The target was an SH3 domain-containing protein from Hypoxylaceae.

Target sequence: MSSAHFDPFTTPESESRGSSATGMTTPTHTISSINTMDNSCSCPVQRTELKDTPPFPGQTFAIRERNTGRYITLMEGNLLVLENVGNQGGWHWVCVENKGWLGFRNPVSSTHIGHDTNHKYWAEYKHHLSHESFCARKHPQGGYILLSRQGDALWKMAVDDCGRLVETEKDGTLWDFIRISA

Starting minibinder: KIREAIRIFENALQAGNREAKSLVDMLKETDDIEENLKDLKQHEKDFEKVADSSPNMKILLELAREAIAVLES

Co-folded model of the target and the binder:
């Protein structure tokens, strides 16, 4: 787990950094997880930058459009991609899982992102069923494509010319998941 | 009780916390106290995850706790 700094996501989070070892082990120096990482271990940290982090259930993320820097945001009932996330809410997404499929719930509305029968995404769904089920596919250029279930197929989340989230069979938008509050 | 909880969030909405409208709307959807309490507790858990990242979310966390206390009283 690493660090996010500076505005807005790289707060100096807690500034307490002390690197003490987490849990450390007995015998085998497990390196893995310990020191709290690791401290002075000179091996390269295998953590990706925040932009390459996959979404994981149990964690909370901002979901950022890779090529514009805009964030998926629920504002007054509308699911949009917006540049400014400052003090407002609506841009935090709790990643959850149901039967192997990811879902994204907004803390403000307590509803999940899902699609309707016209290939539009909304954040109106209290449940996490097939239309609110996603997987994330890492893209070779970095970032992730989000795919939602549509019957037996997977369709990609993209942004249309009006800034709305739509489901498409064409190229999907590349998304970055920026973890919030570990 | 539910009206008092609604008032808590309405005051925040008038003070500029636009996210509070979602809680006002939720509490107005039903008069069932147990359902509203369950929903508020889910909000509280989610707000705790993000309160440090946004001042408006920190305010909502405190208001959700106040509203929960009102509905449980």

All structures and binding outcomes here were computed rather than measured.

Trial 1 made the swap His43Trp in the binder's third helix, where the histidine hydrogen-bonded to the backbone of target Pro107 and lay against Val108, Ser109 and Ser110. Predicted affinity for His43Trp was severely compromised, and the starting design remained the baseline. The variant could not be placed reliably on the target. The indole was probably too large for a site that held the smaller imidazole closely.

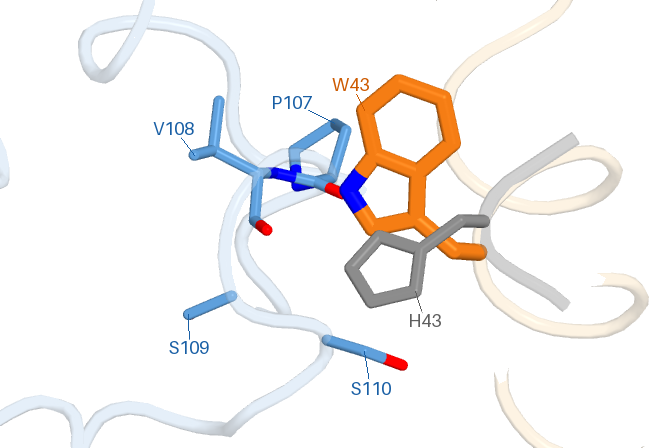
His43Trp is overlaid on the earlier pose beside target Pro107 to Ser110, with the old side chain gray, the new one orange and target residues blue. In every panel, a dashed line is a polar contact in that particular model; only those that persist from model to model count as bonds in the text.

Trial 2 combined Glu29Gly + Gln42Arg + Phe47Tyr. Binder Glu29 formed a salt bridge with target Lys126, Gln42 grazed target Arg105 and Ser110, and Phe47 rested on target Pro107. Put simply, the swaps made the modelled binder stick far less tightly, and they were dropped. No dependable complex emerged. Plausible causes included a helix weakened by glycine, a positive charge near Arg105 and a hydroxyl pushed into a nonpolar contact.

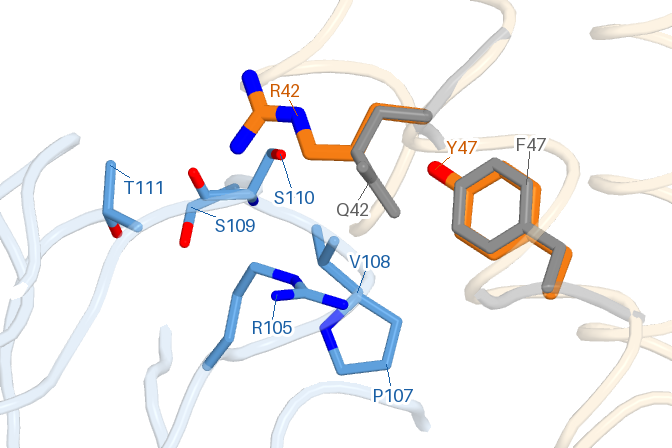
Gln42Arg and Phe47Tyr are overlaid on the earlier pose near target Arg105, Pro107, Val108 and Ser110.

Trial 3 changed the second helix with Glu19Val + Ser22Asn + Glu29Arg. Binder Glu19 touched target Gln88, Gly89 and Val108 and hydrogen-bonded to the Gly89 backbone, while Ser22 met target Val108 and Glu29 paired with target Lys126. Following these swaps, the binder was expected to bind much less tightly, so the baseline stood. Its position on the target was uncertain. Valine could not supply a side-chain hydrogen bond, and arginine might have repelled Lys126, but neither effect was isolated.

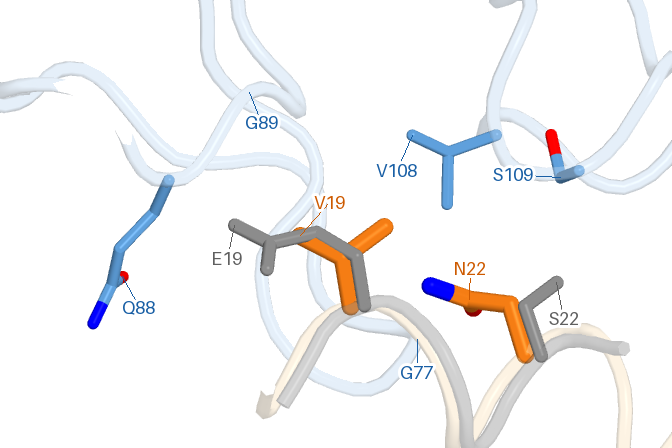
Glu19Val and Ser22Asn are shown with target Gln88, Gly89, Val108 and Ser109.

Trial 4 tested Pro55Arg at the start of the binder's fourth helix, where proline leaned on target Asn87. In this mutant, predicted binding was enhanced, and it became the baseline. Arg55 hydrogen-bonded to Asn87 through its own backbone. The gain may therefore have owed more to a backbone amide hydrogen, which proline lacks, than to arginine's charge.

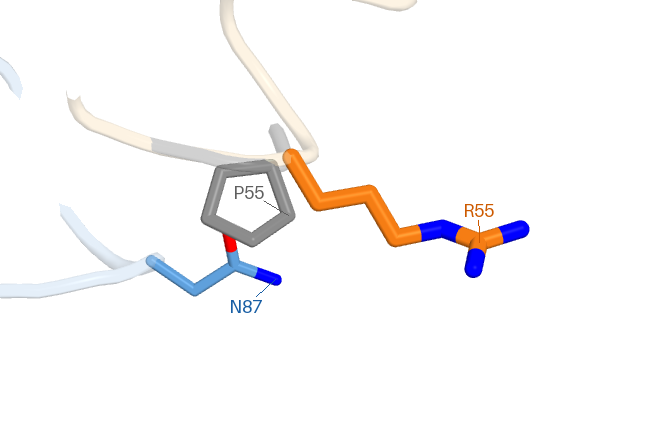
Pro55Arg is shown beside target Asn87.

Trial 5 made His43Leu, replacing the binder ring that bonded to target Pro107 and lay along Val108 to Ser110. With leucine in place, the target was predicted to be engaged far worse than by the baseline, and the swap was discarded. No credible binding arrangement was found. Together with the tryptophan result, this suggested that hydrophobic bulk could not replace histidine's shape and well-placed hydrogen bond.

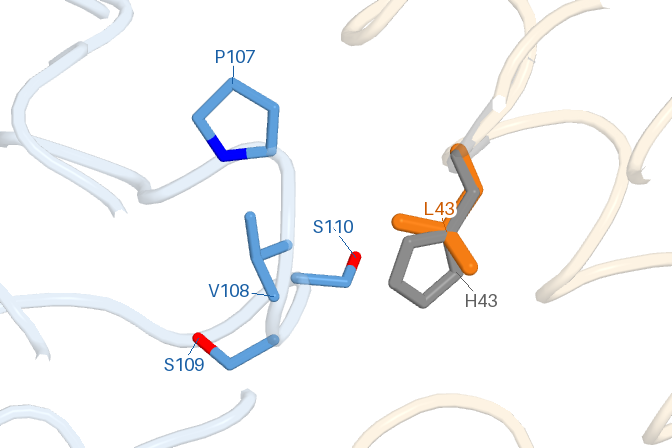
His43Leu is overlaid on the earlier pose against target Pro107 to Ser110.

Trial 6 made Arg55His at the binder residue whose backbone bonded to target Asn87. Computed affinity for Arg55His was compromised, so arginine stayed. His55 merely rested against Asn87, and binder Asn56 lost its hydrogen bond to that residue's backbone. Histidine also has a backbone amide hydrogen, so removing proline was apparently not enough, and the side chain probably influenced how this helix end sat.

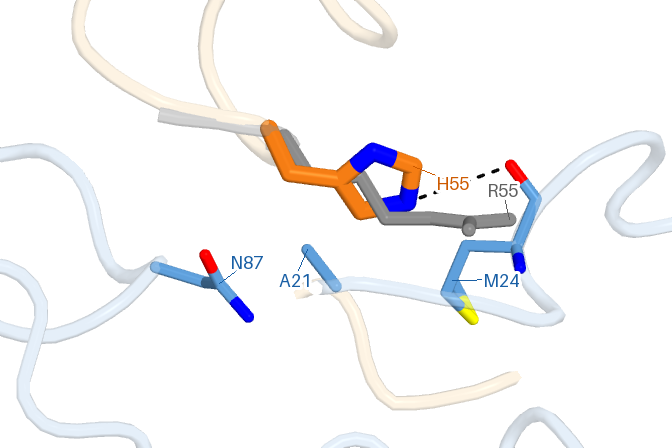
Arg55His is shown with target Ala21, Met24 and Asn87, with the old binder superimposed on the new pose.

Trial 7 combined His43Lys + Glu48Asp + Lys49Arg in the third helix. Binder His43 contacted target Pro107 to Ser110, Glu48 brushed target Ala182, and Lys49 sat near the like charge of target Arg105. In short, the set made the binder stick far less tightly in the prediction, and it was rejected. Lys43 hydrogen-bonded to Ser110 and the backbones of Pro107 and Val108, but lacked the ring's packing. Asp48 and Arg49 made only glancing contacts, and binder Asn56 lost its bond to the target Asn87 backbone. Extra hydrogen bonds seemingly did not replace histidine's fit, although the other swaps may have contributed.

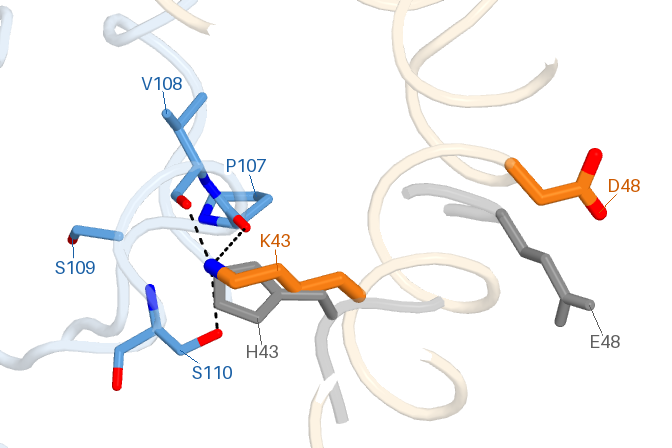
His43Lys and Glu48Asp are shown with target Pro107 to Ser110.

Trial 8 paired Glu19Tyr + Val50Ala. Binder Glu19 bonded to the backbone of target Gly89 and touched Val108, while binder Val50 sat against target His92 and Pro107. Following the pair, the binder was predicted to bind much more weakly, and neither swap was kept. The complex could not be modelled with confidence. Tyrosine may have crowded the Gly89 loop, or alanine may have left a gap in the nonpolar packing.

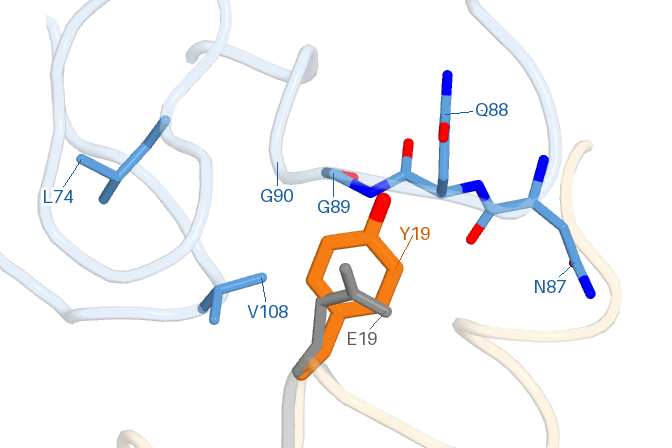
Glu19Tyr is overlaid on the earlier pose among target Leu74, Gln88, Gly89 and Val108.

Trial 9 paired Glu19Asp + Lys49Gln, changing the binder acid that met target Gly89 and Val108 and the lysine near target Arg105. The mutant showed enhanced binding in the computation and became the baseline. Asp19 kept the Gly89 backbone bond and touched target Gln88 and Val108. Gln49 only skimmed target Thr60 and Ile180 to Ala182, and binder Asn56 lost its bond to the target Asn87 backbone. Relief of repulsion from Arg105 was a reasonable explanation, though the shorter acid could also have fitted better.

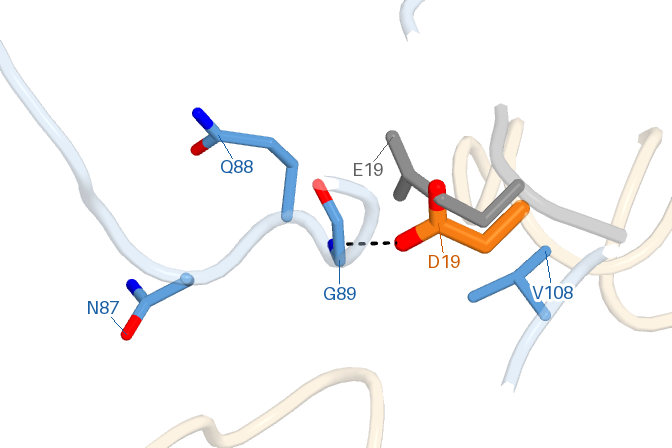
Glu19Asp is shown with target Asn87, Gln88, Gly89 and Val108.

Trial 10 introduced Gln42Glu + Phe47Met + Asp52Glu. Binder Phe47 lay on target Pro107, whereas Gln42 only brushed target Arg105 and Ser110, and Asp52 target Ala182. With these in place, modelled engagement was far worse than for the baseline, which was retained. Met47 scarcely reached Pro107, Glu42 grazed Ser110, and Glu52 had no lasting partner. Binder Asp46 lost its packing against target Val94, while the second helix gained contacts with target Glu76 and Ser109. Flexible methionine was possibly a poor substitute for a flat ring against proline.

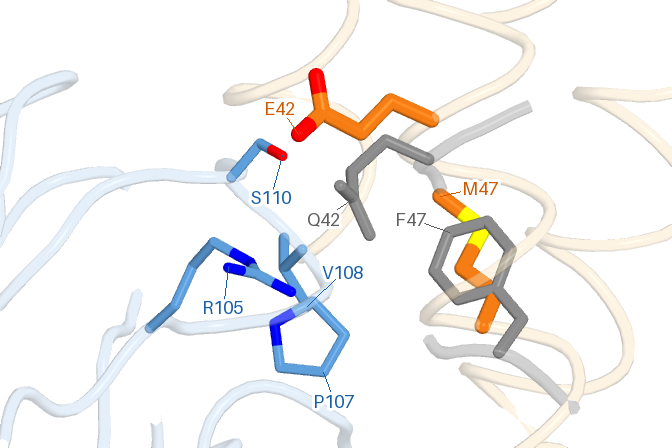
Phe47Met and Gln42Glu are shown with target Arg105, Pro107, Val108 and Ser110.

Trial 11 made Phe47Val alone, replacing the binder's ring on target Pro107. Predicted affinity for Phe47Val was heavily compromised, and phenylalanine stayed. Valine still touched Pro107, but the binder shifted. Its second helix gained contacts with target Glu76, Val108 and Ser109, while His43 left target Ser109 and Ser110 and Arg55 left target Asn87. The larger ring probably set the spacing that let the other contacts form together.

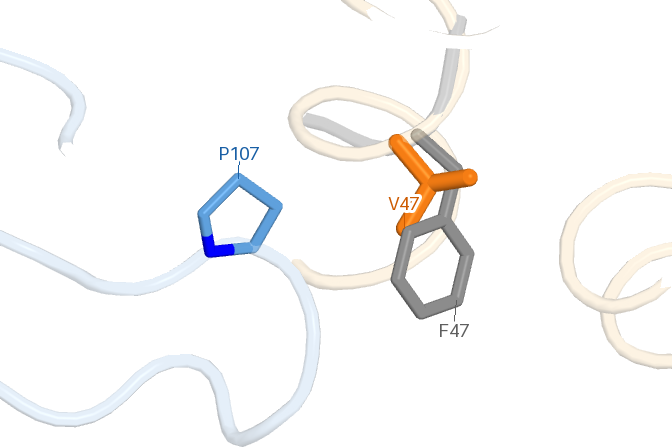
Phe47Val is shown at target Pro107, with the old binder superimposed on the new pose.

Trial 12 made Met57Arg in the binder's fourth helix, where methionine nestled among target Gly89, His92 and Val108. Put simply, Met57Arg was predicted to make the binder stick far less tightly, and it was dropped. No trustworthy placement resulted. A bulky charged group was likely costly to bury where a nonpolar chain had fitted.

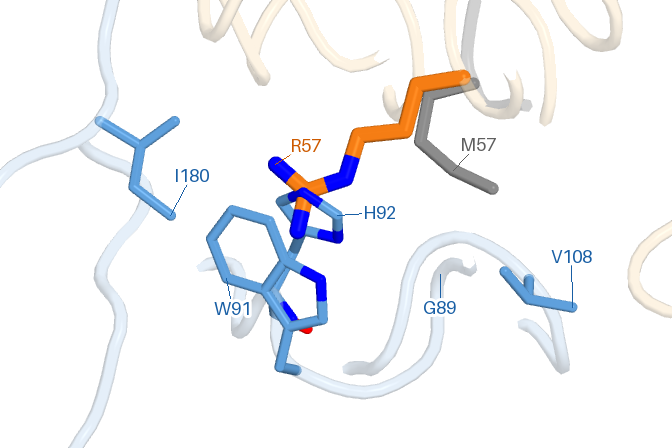
Met57Arg is overlaid on the earlier pose among target Gly89, Trp91, His92, Val108 and Ile180.

Trial 13 combined Arg18Phe + Asp46Glu + Phe47Ile. Binder Arg18 and Asp46 formed salt bridges with target Glu76 and Arg105, respectively. Asp46 also touched target Val94 and shared Pro107 with Phe47. Following these swaps, much weaker binding was expected, and the baseline held. The binding geometry was unresolved. Losing the Phe47 ring might have sufficed, given the valine result, so the other two swaps could not be judged.

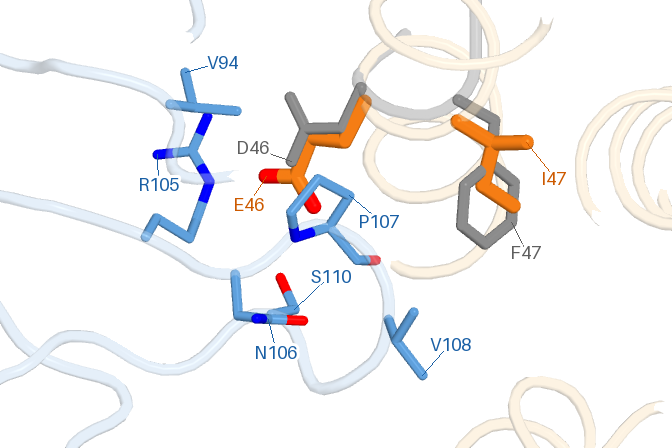
Asp46Glu and Phe47Ile are overlaid on the earlier pose near target Val94, Arg105, Pro107 and Val108.

Trial 14 introduced Asp52His + Ser54Thr + Arg55Pro around the loop between the binder's third and fourth helices. Asp52 grazed target Ala182, Ser54 touched target Asn87 and bonded to its backbone, and Arg55 by then simply leaned on Asn87. In this mutant, predicted binding was enhanced, and all three swaps entered the baseline. His52 lay against target Ile180 and hydrogen-bonded to its backbone, while Thr54 kept the Asn87 contacts and reached target Trp91. Binder Gln49 gained bonds to the backbones of target Gly58 and Thr60, and Phe47 added target Val108. Pro55 hardly met Asn87, binder Asn56 lost a backbone-to-backbone bond there, and His43 left target Ser109. The wider footprint, helped by histidine's ring and threonine's methyl, probably outweighed those losses, though no single swap could be credited.

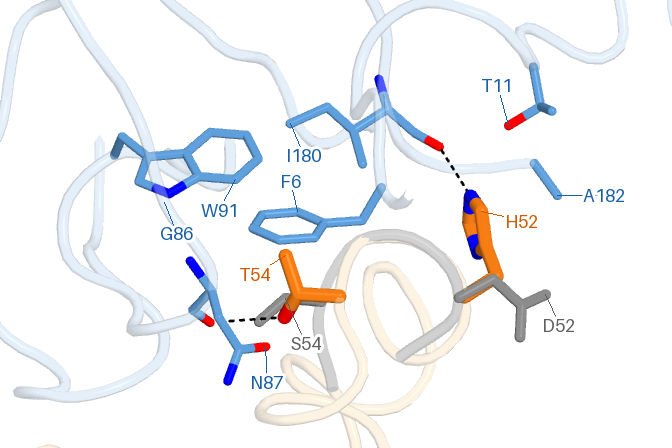
Ser54Thr and Asp52His are shown with target Asn87, Trp91, Ile180 and Ala182, with the old binder superimposed on the new pose.

Trial 15 paired Asn17Leu + Arg18Ala. Binder Asn17 had no consistent target contact, and Arg18 formed the salt bridge with target Glu76. With both in place, the target was predicted to be engaged about as well as by the baseline, which was kept. Neither new residue found a steady partner. The bridge seemed to contribute little, as is common for charge pairs exposed to water.

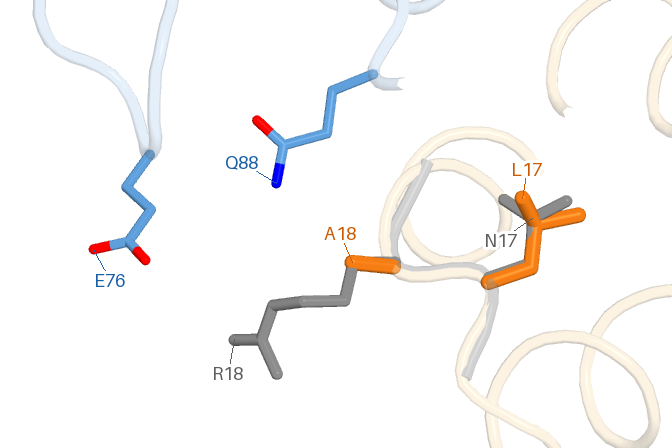
Arg18Ala and Asn17Leu are shown with target Glu76 and Gln88.

Trial 16 combined Ser22Leu + Thr54Leu + Asn56Thr. Binder Ser22 touched target Val108, Thr54 and Asn56 both hydrogen-bonded with target Asn87, and Thr54 also met target Trp91. Computed affinity for the set was greatly compromised, and it was rejected. Leu22 contacted target Val108 and Ser109, Leu54 lay against target Asn87 and His92 without a hydrogen bond, and Thr56 bonded to the Asn87 backbone and touched target Gln88. Binder His43 traded its Pro107 bond and Val108 packing for a Val108 backbone bond and Ser109 contact. Asp46 gained a bond to target Ser110, and Glu29 lost its bridge to target Lys126. The leucines may have cost a polar anchor and nudged His43 out of register.

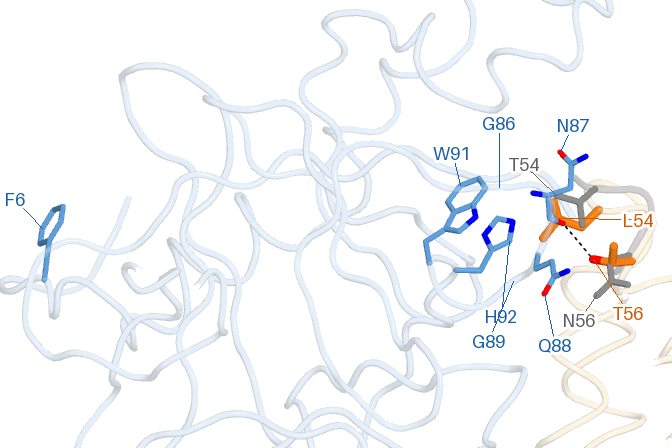
Thr54Leu and Asn56Thr are shown with target Asn87, Gln88, Trp91 and His92.

Trial 17 paired Glu29Met + Pro55Arg. Binder Glu29 bridged to target Lys126, and Pro55 lightly touched target Asn87. Put simply, the modelled binder stuck about as before, and the baseline was unchanged. Met29 made no stable contact, while the Arg55 backbone again bonded to Asn87. Either a gain and a loss cancelled, or neither mattered much in this background.

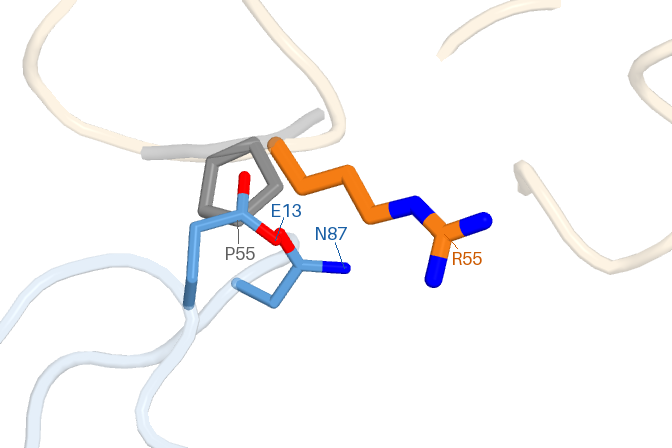
Pro55Arg is shown with target Glu13 and Asn87, with the old binder superimposed on the new pose.

The best design came from trial 14 and carried Glu19Asp + Lys49Gln + Asp52His + Ser54Thr, with position 55 back at its original proline. It was predicted to bind far better than the starting design, through a confidently modelled interface.

Final sequence: KIREAIRIFENALQAGNRDAKSLVDMLKETDDIEENLKDLKQHEKDFEQVAHSTPNMKILLELAREAIAVLES

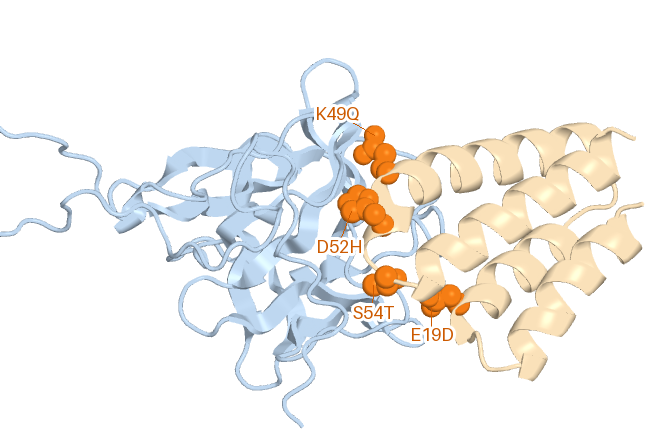
The whole final complex is shown with the target pale blue, the binder pale orange and side chains that differ from the start as orange spheres.

The predictions favored a binder built around target Pro107 and Val108. Single swaps gave the firmest support to three binder residues: His43 for a compact hydrogen-bonding ring, Phe47 for aromatic packing, and Met57 for an uncharged chain among target Gly89, His92 and Val108. Binder Asp46, paired with target Arg105, and the nonpolar Val50 completed this core, though neither was changed alone.

Around the core, grouped swaps favored a short acid at binder position 19 for target Gly89, a neutral amide at 49 for target Gly58 and Thr60, histidine at 52 for target Ile180, and a small hydroxyl-bearing residue at 54 for target Asn87. The preference at 55 appeared to depend on its neighbors, and the outer salt bridges from 18 and 29 looked negotiable. The predictions argued against replacing the rings at 43 and 47 or putting arginine at 57 and, less certainly, against positive charge near target Arg105 or large hydrophobic side chains at binder positions 19, 22 and 54.